# Recognizing a ferredoxin helix with an antibody Fv

A short helix rich in alanine offers few side chains to grip. On this 2Fe-2S ferredoxin from Burkholderiales, an antibody Fv must cover such a surface, fit around methionine and phenylalanine, and accommodate the charged groups at its edges.

Target: MLSRTITLHFVSADGRASTISGKIGKSLMQAAVAGGISEVVAECGGKLTCATCHVYVREPFASDAAKLSPPGAEELAMLAFTAMPRQANSRLSCQIQLTPALDGLTLELPLSQY

Starting Fv: VH: QVQLVQSGAEVKKPGSSVKVSCKASGYTLSDYYTHWVRQAPGQGLEWMGVIVLEYGFTDYNQRFKGRVTITADESTSTAYMELSSLRSEDTAVYYCARLNEGLTAFDYWGQGTLVTVSS VL: DIVMTQTPLSLSVTPGQPASISCRSSRSLGNKNGNPALHWYLQKPGQSPQLLIYKASNRYIGVPDRFSGSGSGTDFTLKISRVEAEDVGVYYCSQSLSLKITFGQGTKLEIK

Modelled complex:
């Protein structure tokens, strides 16, 4: 069984765009770190003991529950602790598992994770 | 205006349970995270756990996991902390505290409830 | 767990003199936007803790300007420019990087 990849787009706070590949079955956080997206700090490595993997999800994915699973209760509770204000489209990228349905997923990066 | 009022002091025997109440007024309980913090005599502050009513979530300090249960009743605007299998080292003042999300800090605290565990 | 270490644990100060309390965390609490997840509380004798400083350097409403906080990363300081009798109590630093909150051991401030 071969791993497949999807395309991910990151937009920094100053508007600069980056495109990386993410392996299906990895988290969005893991893909961001592996792809050199330094704005995803991932201090706790995805253990939900920090909020330093915060991203804002762009449409159409932000409101498409068929493609992007909504955040669970622990993730929602942890979003109170992000350095930049949480928004309705805020996610902790460690909680997003990459699937084929997420090909083209676009994330805005907050100005700071601390 | 904003106030957290806790139940009165209790004296308990080892092995029993205690349930401390924390009644909130001046705000909607589910709009804020409610934490529990204890302080043994002459000692510092120790975090016990949190209830996040808005999302139906609780989490506990691993030191107490299995003995602590935090609940709330929104209709009475009251949070509860229950500590089971009490030991003498559980003698402490127990506080509820409200987390202000914008500050990520405790802006209001209950007056504290002394729980004494003795034979 | 994130360990918070305060120094000194006890402090005796002549009224009108400055005081300084240090807090060190076992993990970075932030430094990029000046809002590290580090807070200071004062517990006056016989009272519940009260918030003094949030996010390292922001005075909570009603806190006198003789109190100031500074620091980032793992090293933080609370300063009182001129200690008054009402400042007596135990000072705690606290981190809120996540839902799991930890406190320093406390620094007892007394007037001599």
């Amino acid at each position: 069984m071969l791993s497949r990849t999807i395309t991910l787009h990151f937009v920094s706070a100053d508007g600069r765009a980056s495109t990386i590949s993410g392996k299906i079955g990895k988290s969005l956080m893991q893909a961001a770190v592996a792809g050199g997206i330094s704005e995803v700090v991932a201090e706790c490595g995805g253990k939900l003991t920090c909020a330093t993997c915060h991203v804002y999800v762009r449409e159409p994915f932000a409101s498409d529950a068929a493609k992007l699973s909504p955040p669970g209760a622990e993730e929602l509770a942890m979003l109170a602790f992000t350095a930049m204000p949480r928004q309705a489209n805020s996610r902790l990228s460690c909680q997003i598992q990459l699937t084929p349905a997420l090909d083209g997923l676009t994330l805005e990066l907050p100005l700071s994770q601390y | 205006q904003v106030q957290l009022v806790q139940s009165g002091a209790e004296v308990k025997k080892p092995g029993s349970s205690v349930k401390v109440s924390c009644k909130a007024s001046g705000y909607t309980l589910s709009d804020y995270y409610t934490h529990w913090v204890r302080q043994a005599p002459g000692q510092g502050l120790e975090w016990m756990g949190v209830i996040v009513l808005e999302y139906g979530f609780t989490d506990y300090n691993q030191r107490f996991k299995g003995r602590v249960t935090i609940t709330a009743d929104e209709s009475t605007s009251t949070a509860y902390m229950e500590l089971s299998s009490l030991r003498s080292e559980d003698t402490a003042v127990y506080y509820c505290a409200r987390l202000n999300e914008g500050l990520t800090a405790f802006d209001y605290w209950g007056q504290g409830t002394l729980v004494t565990v003795s034979s | 767990d994130i360990v918070m270490t305060q120094t000194p644990l006890s402090l005796s100060v002549t009224p009108g003199q400055p005081a300084s309390i240090s807090c060190r965390s076992s993990r970075s609490l932030g430094n990029k936007n000046g809002n590290p997840a580090l807070h200071w509380y004062l517990q006056k004798p016989g009272q519940s803790p009260q918030l003094l400083i949030y996010k390292a350097s922001n005075r909570y409403i009603g806190v006198p300007d003789r109190f100031s906080g500074s620091g980032s990363g793992t090293d933080f300081t609370l300063k009182i420019s001129r200690v008054e009798a009402e400042d007596v109590g135990v000072y705690y630093c606290s981190q809120s990087l996540s839902l799991k909150i930890t406190f320093g051991q406390g620094t007892k401030l007394e007037i001599k």

All structures and binding effects described here are inferred by computation, not observed in experiments. Numbering is sequential along each chain; antibody residues are labelled VH or VL, and unlabelled ones belong to the target.

In the starting design, the first lead, CDR-H1 and CDR-H2 cover the helix from Ala73 to Phe81. Both CDR3 loops meet Phe81, and CDR-L1 reaches Glu43.

## VL leucine 97 to tyrosine

Changing VL leucine 97 to tyrosine is predicted to be damaging. This CDR-L3 leucine only grazes the Thr49–Ala51 loop, Met78 and Phe81, yet the candidate has no reliable pose. A larger, stiffer ring may not fit there, and the starting design stays.

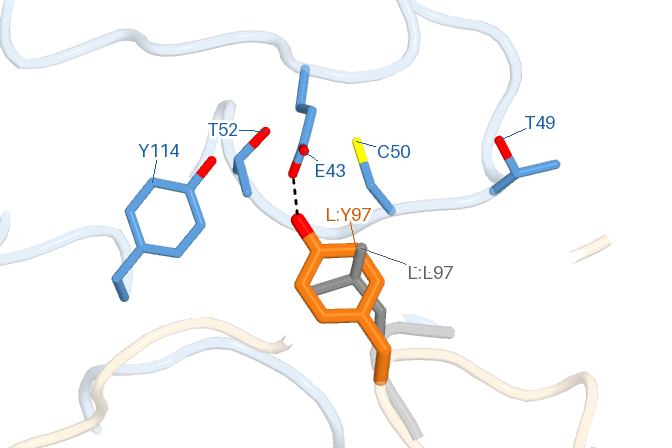
VL leucine 97 to tyrosine near Thr49, Cys50 and Thr52, with the old side chain gray, the new one orange and target residues blue. These views use one predicted model apiece and draw its polar contacts as dashes; the text goes by what most predictions agree on, which may be fewer bonds.

## VL glycine 30 to isoleucine, serine 96 to leucine and leucine 99 to asparagine

With VL Ile30, Leu96 and Asn99 together, the candidate is expected to be a much weaker binder and is dropped. In the current lead, VL Gly30 brushes Tyr114, VL Ser96 touches Phe81, and VL Leu99 covers Ala77, Met78 and Phe81. Crowding or lost hydrophobic contact could be responsible, but no dependable pose emerges.

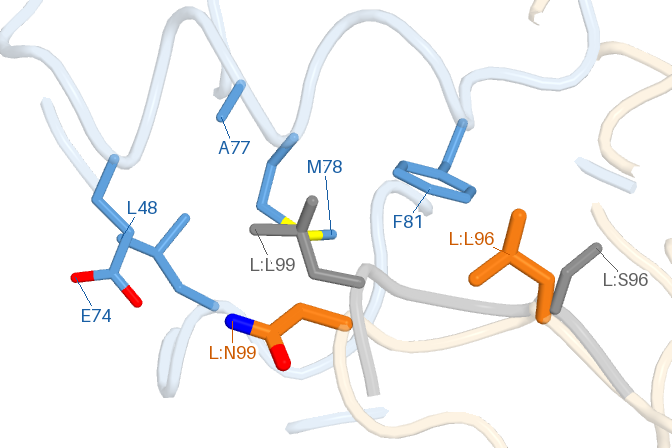
VL leucine 99 to asparagine and serine 96 to leucine, overlaid on the earlier pose near Ala77, Met78 and Phe81.

## VH tyrosine 33 to glutamine

Replacing VH tyrosine 33 with glutamine is predicted to be advantageous, and this candidate becomes the current lead. Glutamine keeps the CDR-H1 hydrogen bond to the Ala77 backbone and the contact with Phe81. It gives up packing on Ala77 and Ala80 and a hydrogen bond to Arg86, while VH Glu101 now rests against Arg86. A slimmer donor may suit this space better.

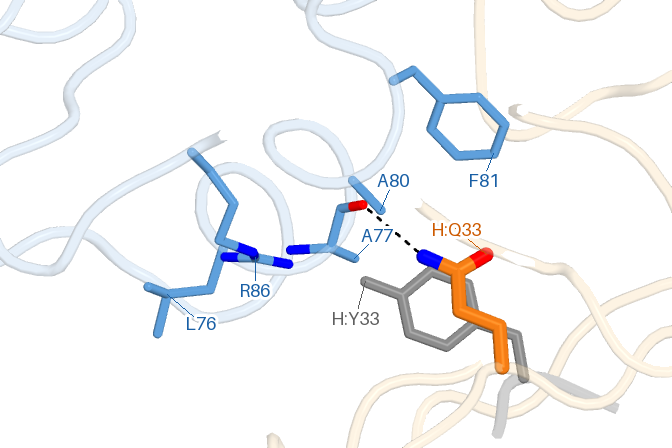
VH tyrosine 33 to glutamine beside Ala77, Phe81 and Arg86.

## VL leucine 29 to arginine and leucine 99 to tyrosine

The candidate pairing VL Arg29 with VL Tyr99 is expected to be a stronger binder and takes the lead. The tyrosine ring still covers Met78 and Phe81, and its hydroxyl adds a hydrogen bond to Glu74. The arginine only skims Glu43 and Tyr114. VH Val52 loses contact with Ala77, and VL Ser98 its hydrogen bond to the Thr49 backbone. Tyrosine looks the likelier contributor, though neither substitution is tested alone.

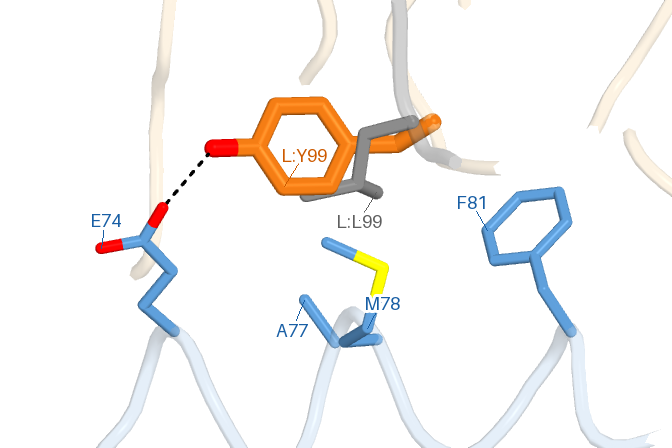
VL leucine 99 to tyrosine among Glu74, Met78 and Phe81.

## VH glutamate 101 to serine

Shortening VH glutamate 101 to serine is predicted to be damaging, so glutamate stays. This CDR-H3 position keeps its contact with Ala80 but loses both packing and a salt bridge with Arg86. The contacts alone cannot establish whether those losses or a change in the loop's behavior is the cause.

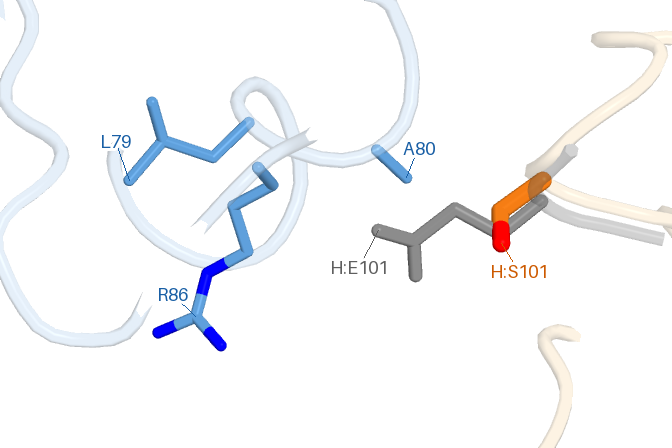
VH glutamate 101 to serine near Ala80 and Arg86.

## VH tyrosine 55 to tryptophan and glutamate 101 to proline, VL serine 98 to alanine

Combining VH Trp55, VH Pro101 and VL Ala98 is predicted to be severely damaging, and none is kept. In the current lead, VH Tyr55 lies on Ala73 and Leu76 and, like VH Glu101, makes a polar link to Arg86; VL Ser98 touches Thr49 and Met78. Both groups that engage Arg86 are removed, but without a credible pose the cause remains open.

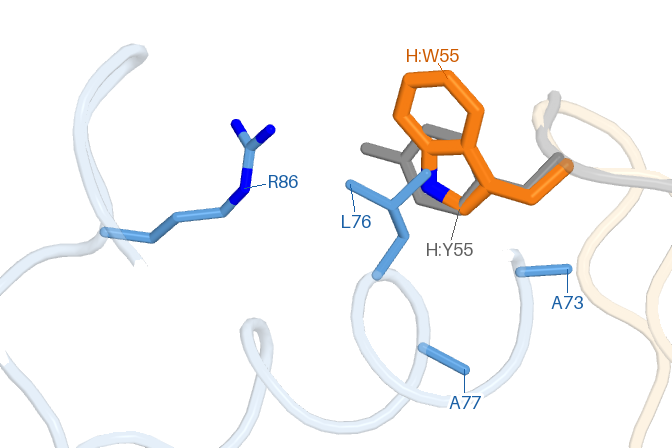
VH tyrosine 55 to tryptophan near Ala73, Leu76 and Arg86.

## VL serine 98 to glycine

Trimming VL serine 98 to glycine is predicted to be tolerated, without displacing the current lead. Packing on Thr49 and Met78 fades. In exchange, neighboring VL Leu97 reaches Glu43 and forms a backbone-to-backbone hydrogen bond with Ala51, and VH Val52 regains Ala77. The gains and losses appear to cancel.

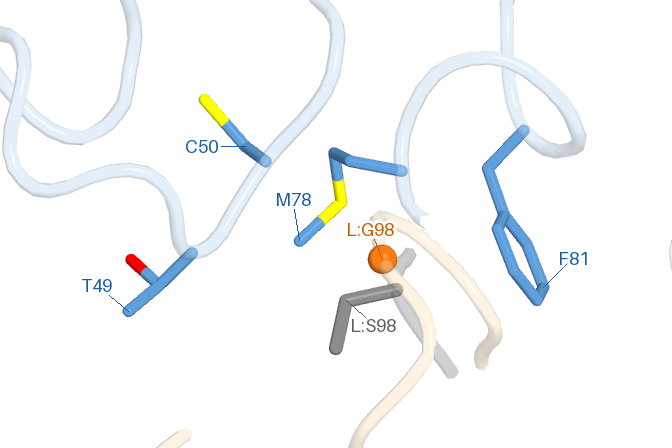
VL serine 98 to glycine beside Thr49, Cys50 and Met78.

## VH tyrosine 55 to methionine and VL tyrosine 99 to proline

A far weaker binder is expected from VH Met55 with VL Pro99, and both tyrosines stay. Each offers a ring to the helix and a hydroxyl to a charged residue, Arg86 and Glu74 respectively. Neither replacement can do both, which may explain why the candidate has no convincing pose.

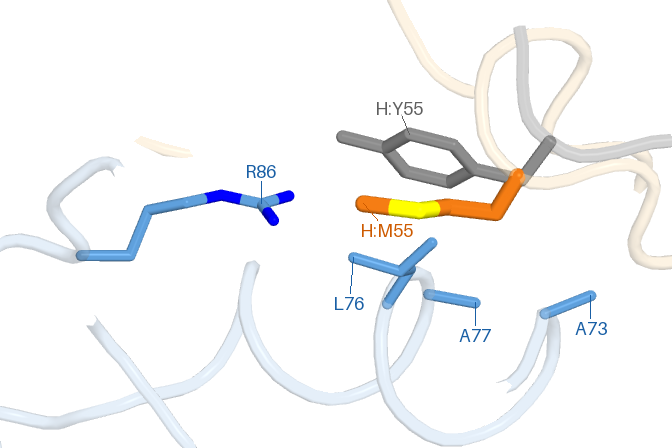
VH tyrosine 55 to methionine, overlaid on the earlier pose near Ala73, Leu76 and Arg86.

## VH phenylalanine 57 to serine and VL glycine 30 to asparagine

Introducing VH Ser57 and VL Asn30 is predicted to be highly damaging, leaving the current lead in place. VH Phe57 spreads across Ala73, Glu74 and Ala77, a surface too broad for serine. VL Gly30 hardly meets the target but may allow a backbone turn. The pose is uncertain, and either substitution could be responsible.

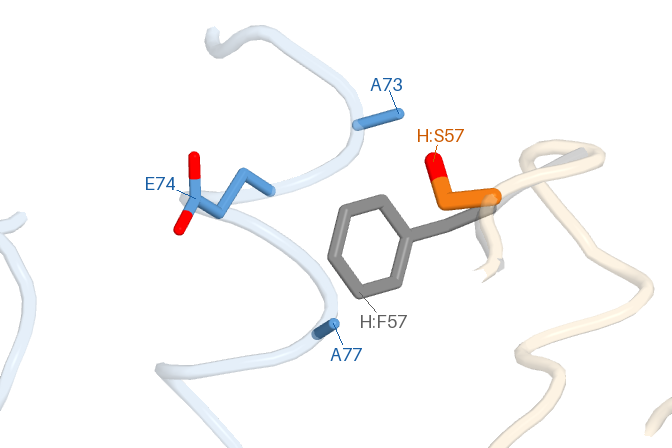
VH phenylalanine 57 to serine, overlaid on the earlier pose near Ala73, Glu74 and Ala77.

## VL serine 28 to proline, proline 36 to alanine and serine 98 to glycine

Together, VL Pro28, Ala36 and Gly98 are predicted to be advantageous, and the candidate becomes the current lead. All three touch the target only lightly, and the gains fall to their neighbors. VL Arg29 forms a salt bridge with Glu43, VL Asn31 settles against Tyr114, and VL Leu97 meets Glu43. Because glycine alone makes little difference, the two CDR-L1 substitutions probably contribute, perhaps by reshaping their loop.

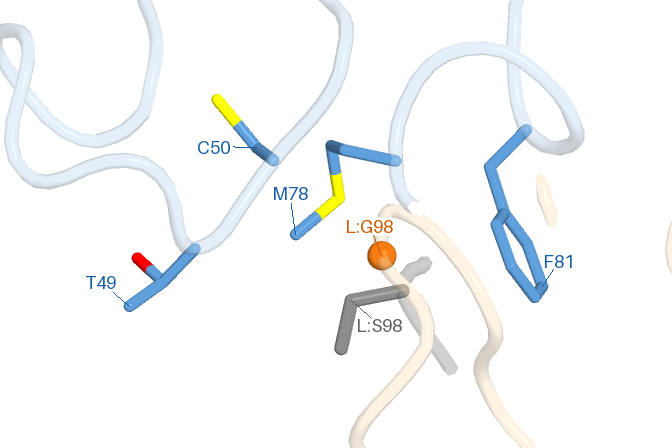
VL serine 98 to glycine near Thr49, Cys50, Met78 and Phe81.

## VH glutamate 101 to aspartate and VL tyrosine 99 to leucine

The candidate with VH Asp101 and VL Leu99 is expected to be a much weaker binder and is set aside. Aspartate keeps the charge but falls short of Arg86. Leucine covers Ala77, Met78 and Phe81 but abandons Glu74. Several VL contacts with Glu43 and Tyr114 also shift or disappear, and the cost cannot be divided between the substitutions.

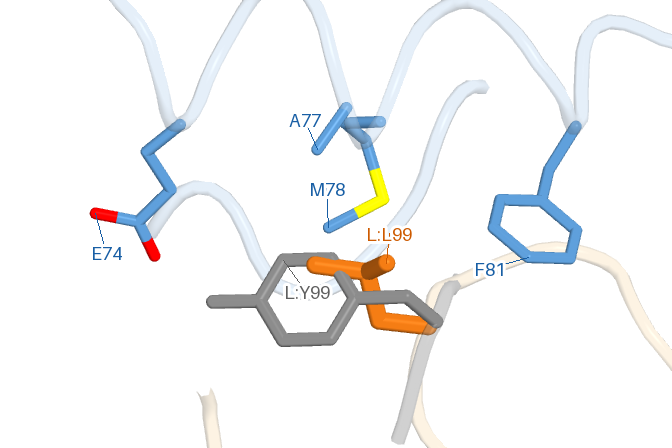
VL tyrosine 99 to leucine among Glu74, Ala77, Met78 and Phe81.

## VL asparagine 31 to methionine

Exchanging VL asparagine 31 for methionine is predicted to be tolerated, and the current lead stands. Both side chains lie against Tyr114, suggesting that this CDR-L1 contact accepts polar and nonpolar groups alike.

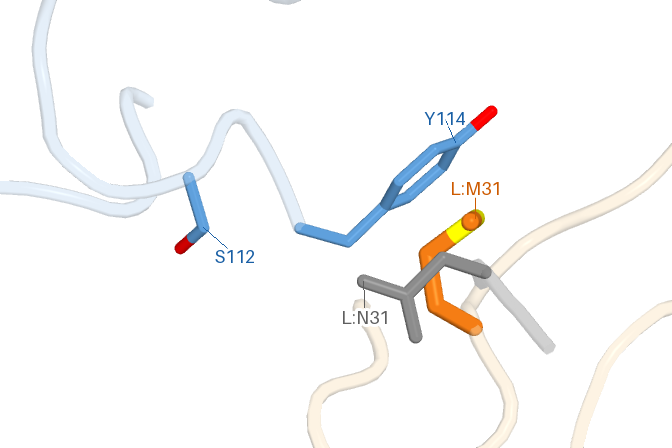
VL asparagine 31 to methionine beside Ser112 and Tyr114.

## VL tyrosine 99 to glutamate

Converting VL tyrosine 99 to glutamate is predicted to be severely damaging, so tyrosine remains. Glutamate still touches Met78 and Phe81 but loses Ala77 and Glu74, and VH Phe57 slips off Ala73. A carboxylate probably suits neither the hydrophobic patch nor the like charge of Glu74. A new hydrogen bond from VL Asn31 to Ser112 does not compensate.

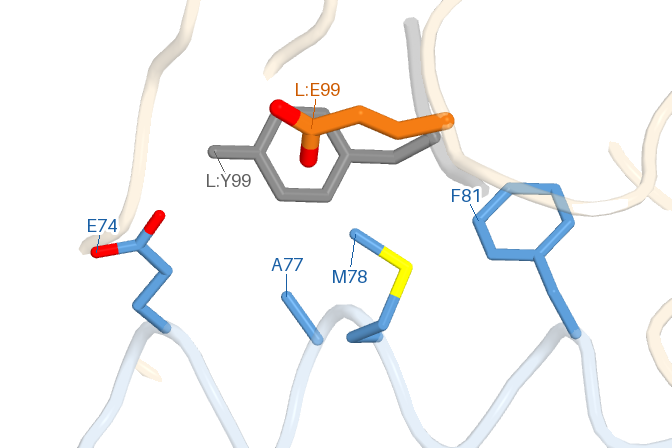
VL tyrosine 99 to glutamate among Glu74, Ala77, Met78 and Phe81.

## VH threonine 104 to aspartate

With VH threonine 104 changed to aspartate, the candidate is expected to be a far weaker binder and is discarded. This CDR-H3 threonine rests against Phe81, where stripping water from a carboxylate would probably be costly. No trustworthy pose is available to check that explanation.

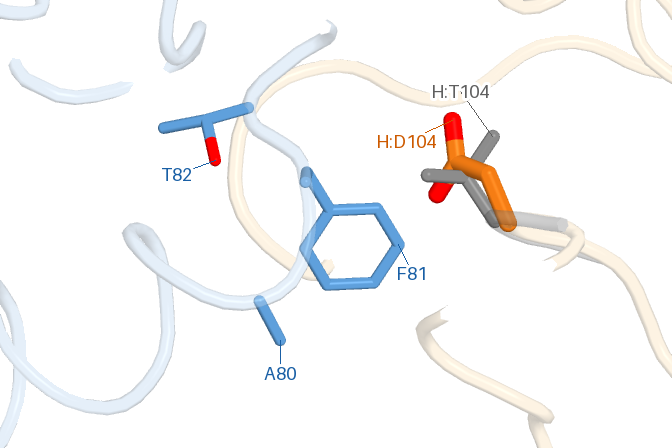
VH threonine 104 to aspartate, overlaid on the earlier pose near Ala80, Phe81 and Thr82.

## VH glutamate 101 to proline

On its own, VH glutamate 101 to proline is predicted to be tolerated, and the current lead is retained. Proline loses Arg86 and scarcely reaches Ala80, while VL Tyr99 loses Ala77. The salt bridge therefore seems dispensable here. The contacts do not explain why proline fares better than serine did in an earlier lead, though it may help hold the loop's shape.

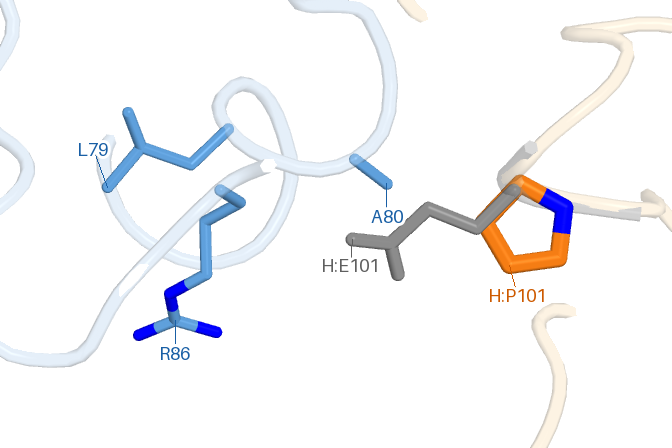
VH glutamate 101 to proline near Ala80 and Arg86.

## The resulting design

The best design carries VH Gln33 and VL Pro28, Arg29, Ala36, Gly98 and Tyr99. It has a confidently modelled interface and is expected to be a much stronger binder than the starting Fv.

Final Fv: VH: QVQLVQSGAEVKKPGSSVKVSCKASGYTLSDYQTHWVRQAPGQGLEWMGVIVLEYGFTDYNQRFKGRVTITADESTSTAYMELSSLRSEDTAVYYCARLNEGLTAFDYWGQGTLVTVSS VL: DIVMTQTPLSLSVTPGQPASISCRSSRPRGNKNGNAALHWYLQKPGQSPQLLIYKASNRYIGVPDRFSGSGSGTDFTLKISRVEAEDVGVYYCSQSLGYKITFGQGTKLEIK

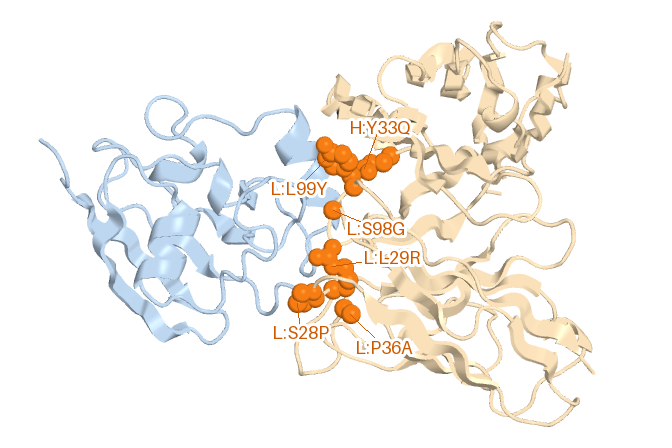
The final complex, with the target pale blue, the Fv pale orange and side chains that differ from the start as orange spheres.

## What this target wants

The predictions favor uncharged packing around Met78 and Phe81, with polar groups aimed at specific partners. Phe81 is enclosed by VH Gln33, Leu99 and Thr104 and VL Ser96 and Tyr99. VH 33 suits a slim donor to the Ala77 backbone, and VL 99 a ring whose hydroxyl reaches Glu74. Aromatics at VH 55 and 57 cover the start of the helix, although they are only replaced in combinations.

At the periphery, the favored design pairs VL Arg27 and Arg29 with Glu43, and places VL Leu97, next to a glycine, along Cys50–Thr52. VL 31 accepts asparagine or methionine, and VH 101 glutamate or proline.

The predictions argue against carboxylates beside Phe81 at VH 104 or VL 99, tyrosine at VL 97, and serine at VH 101.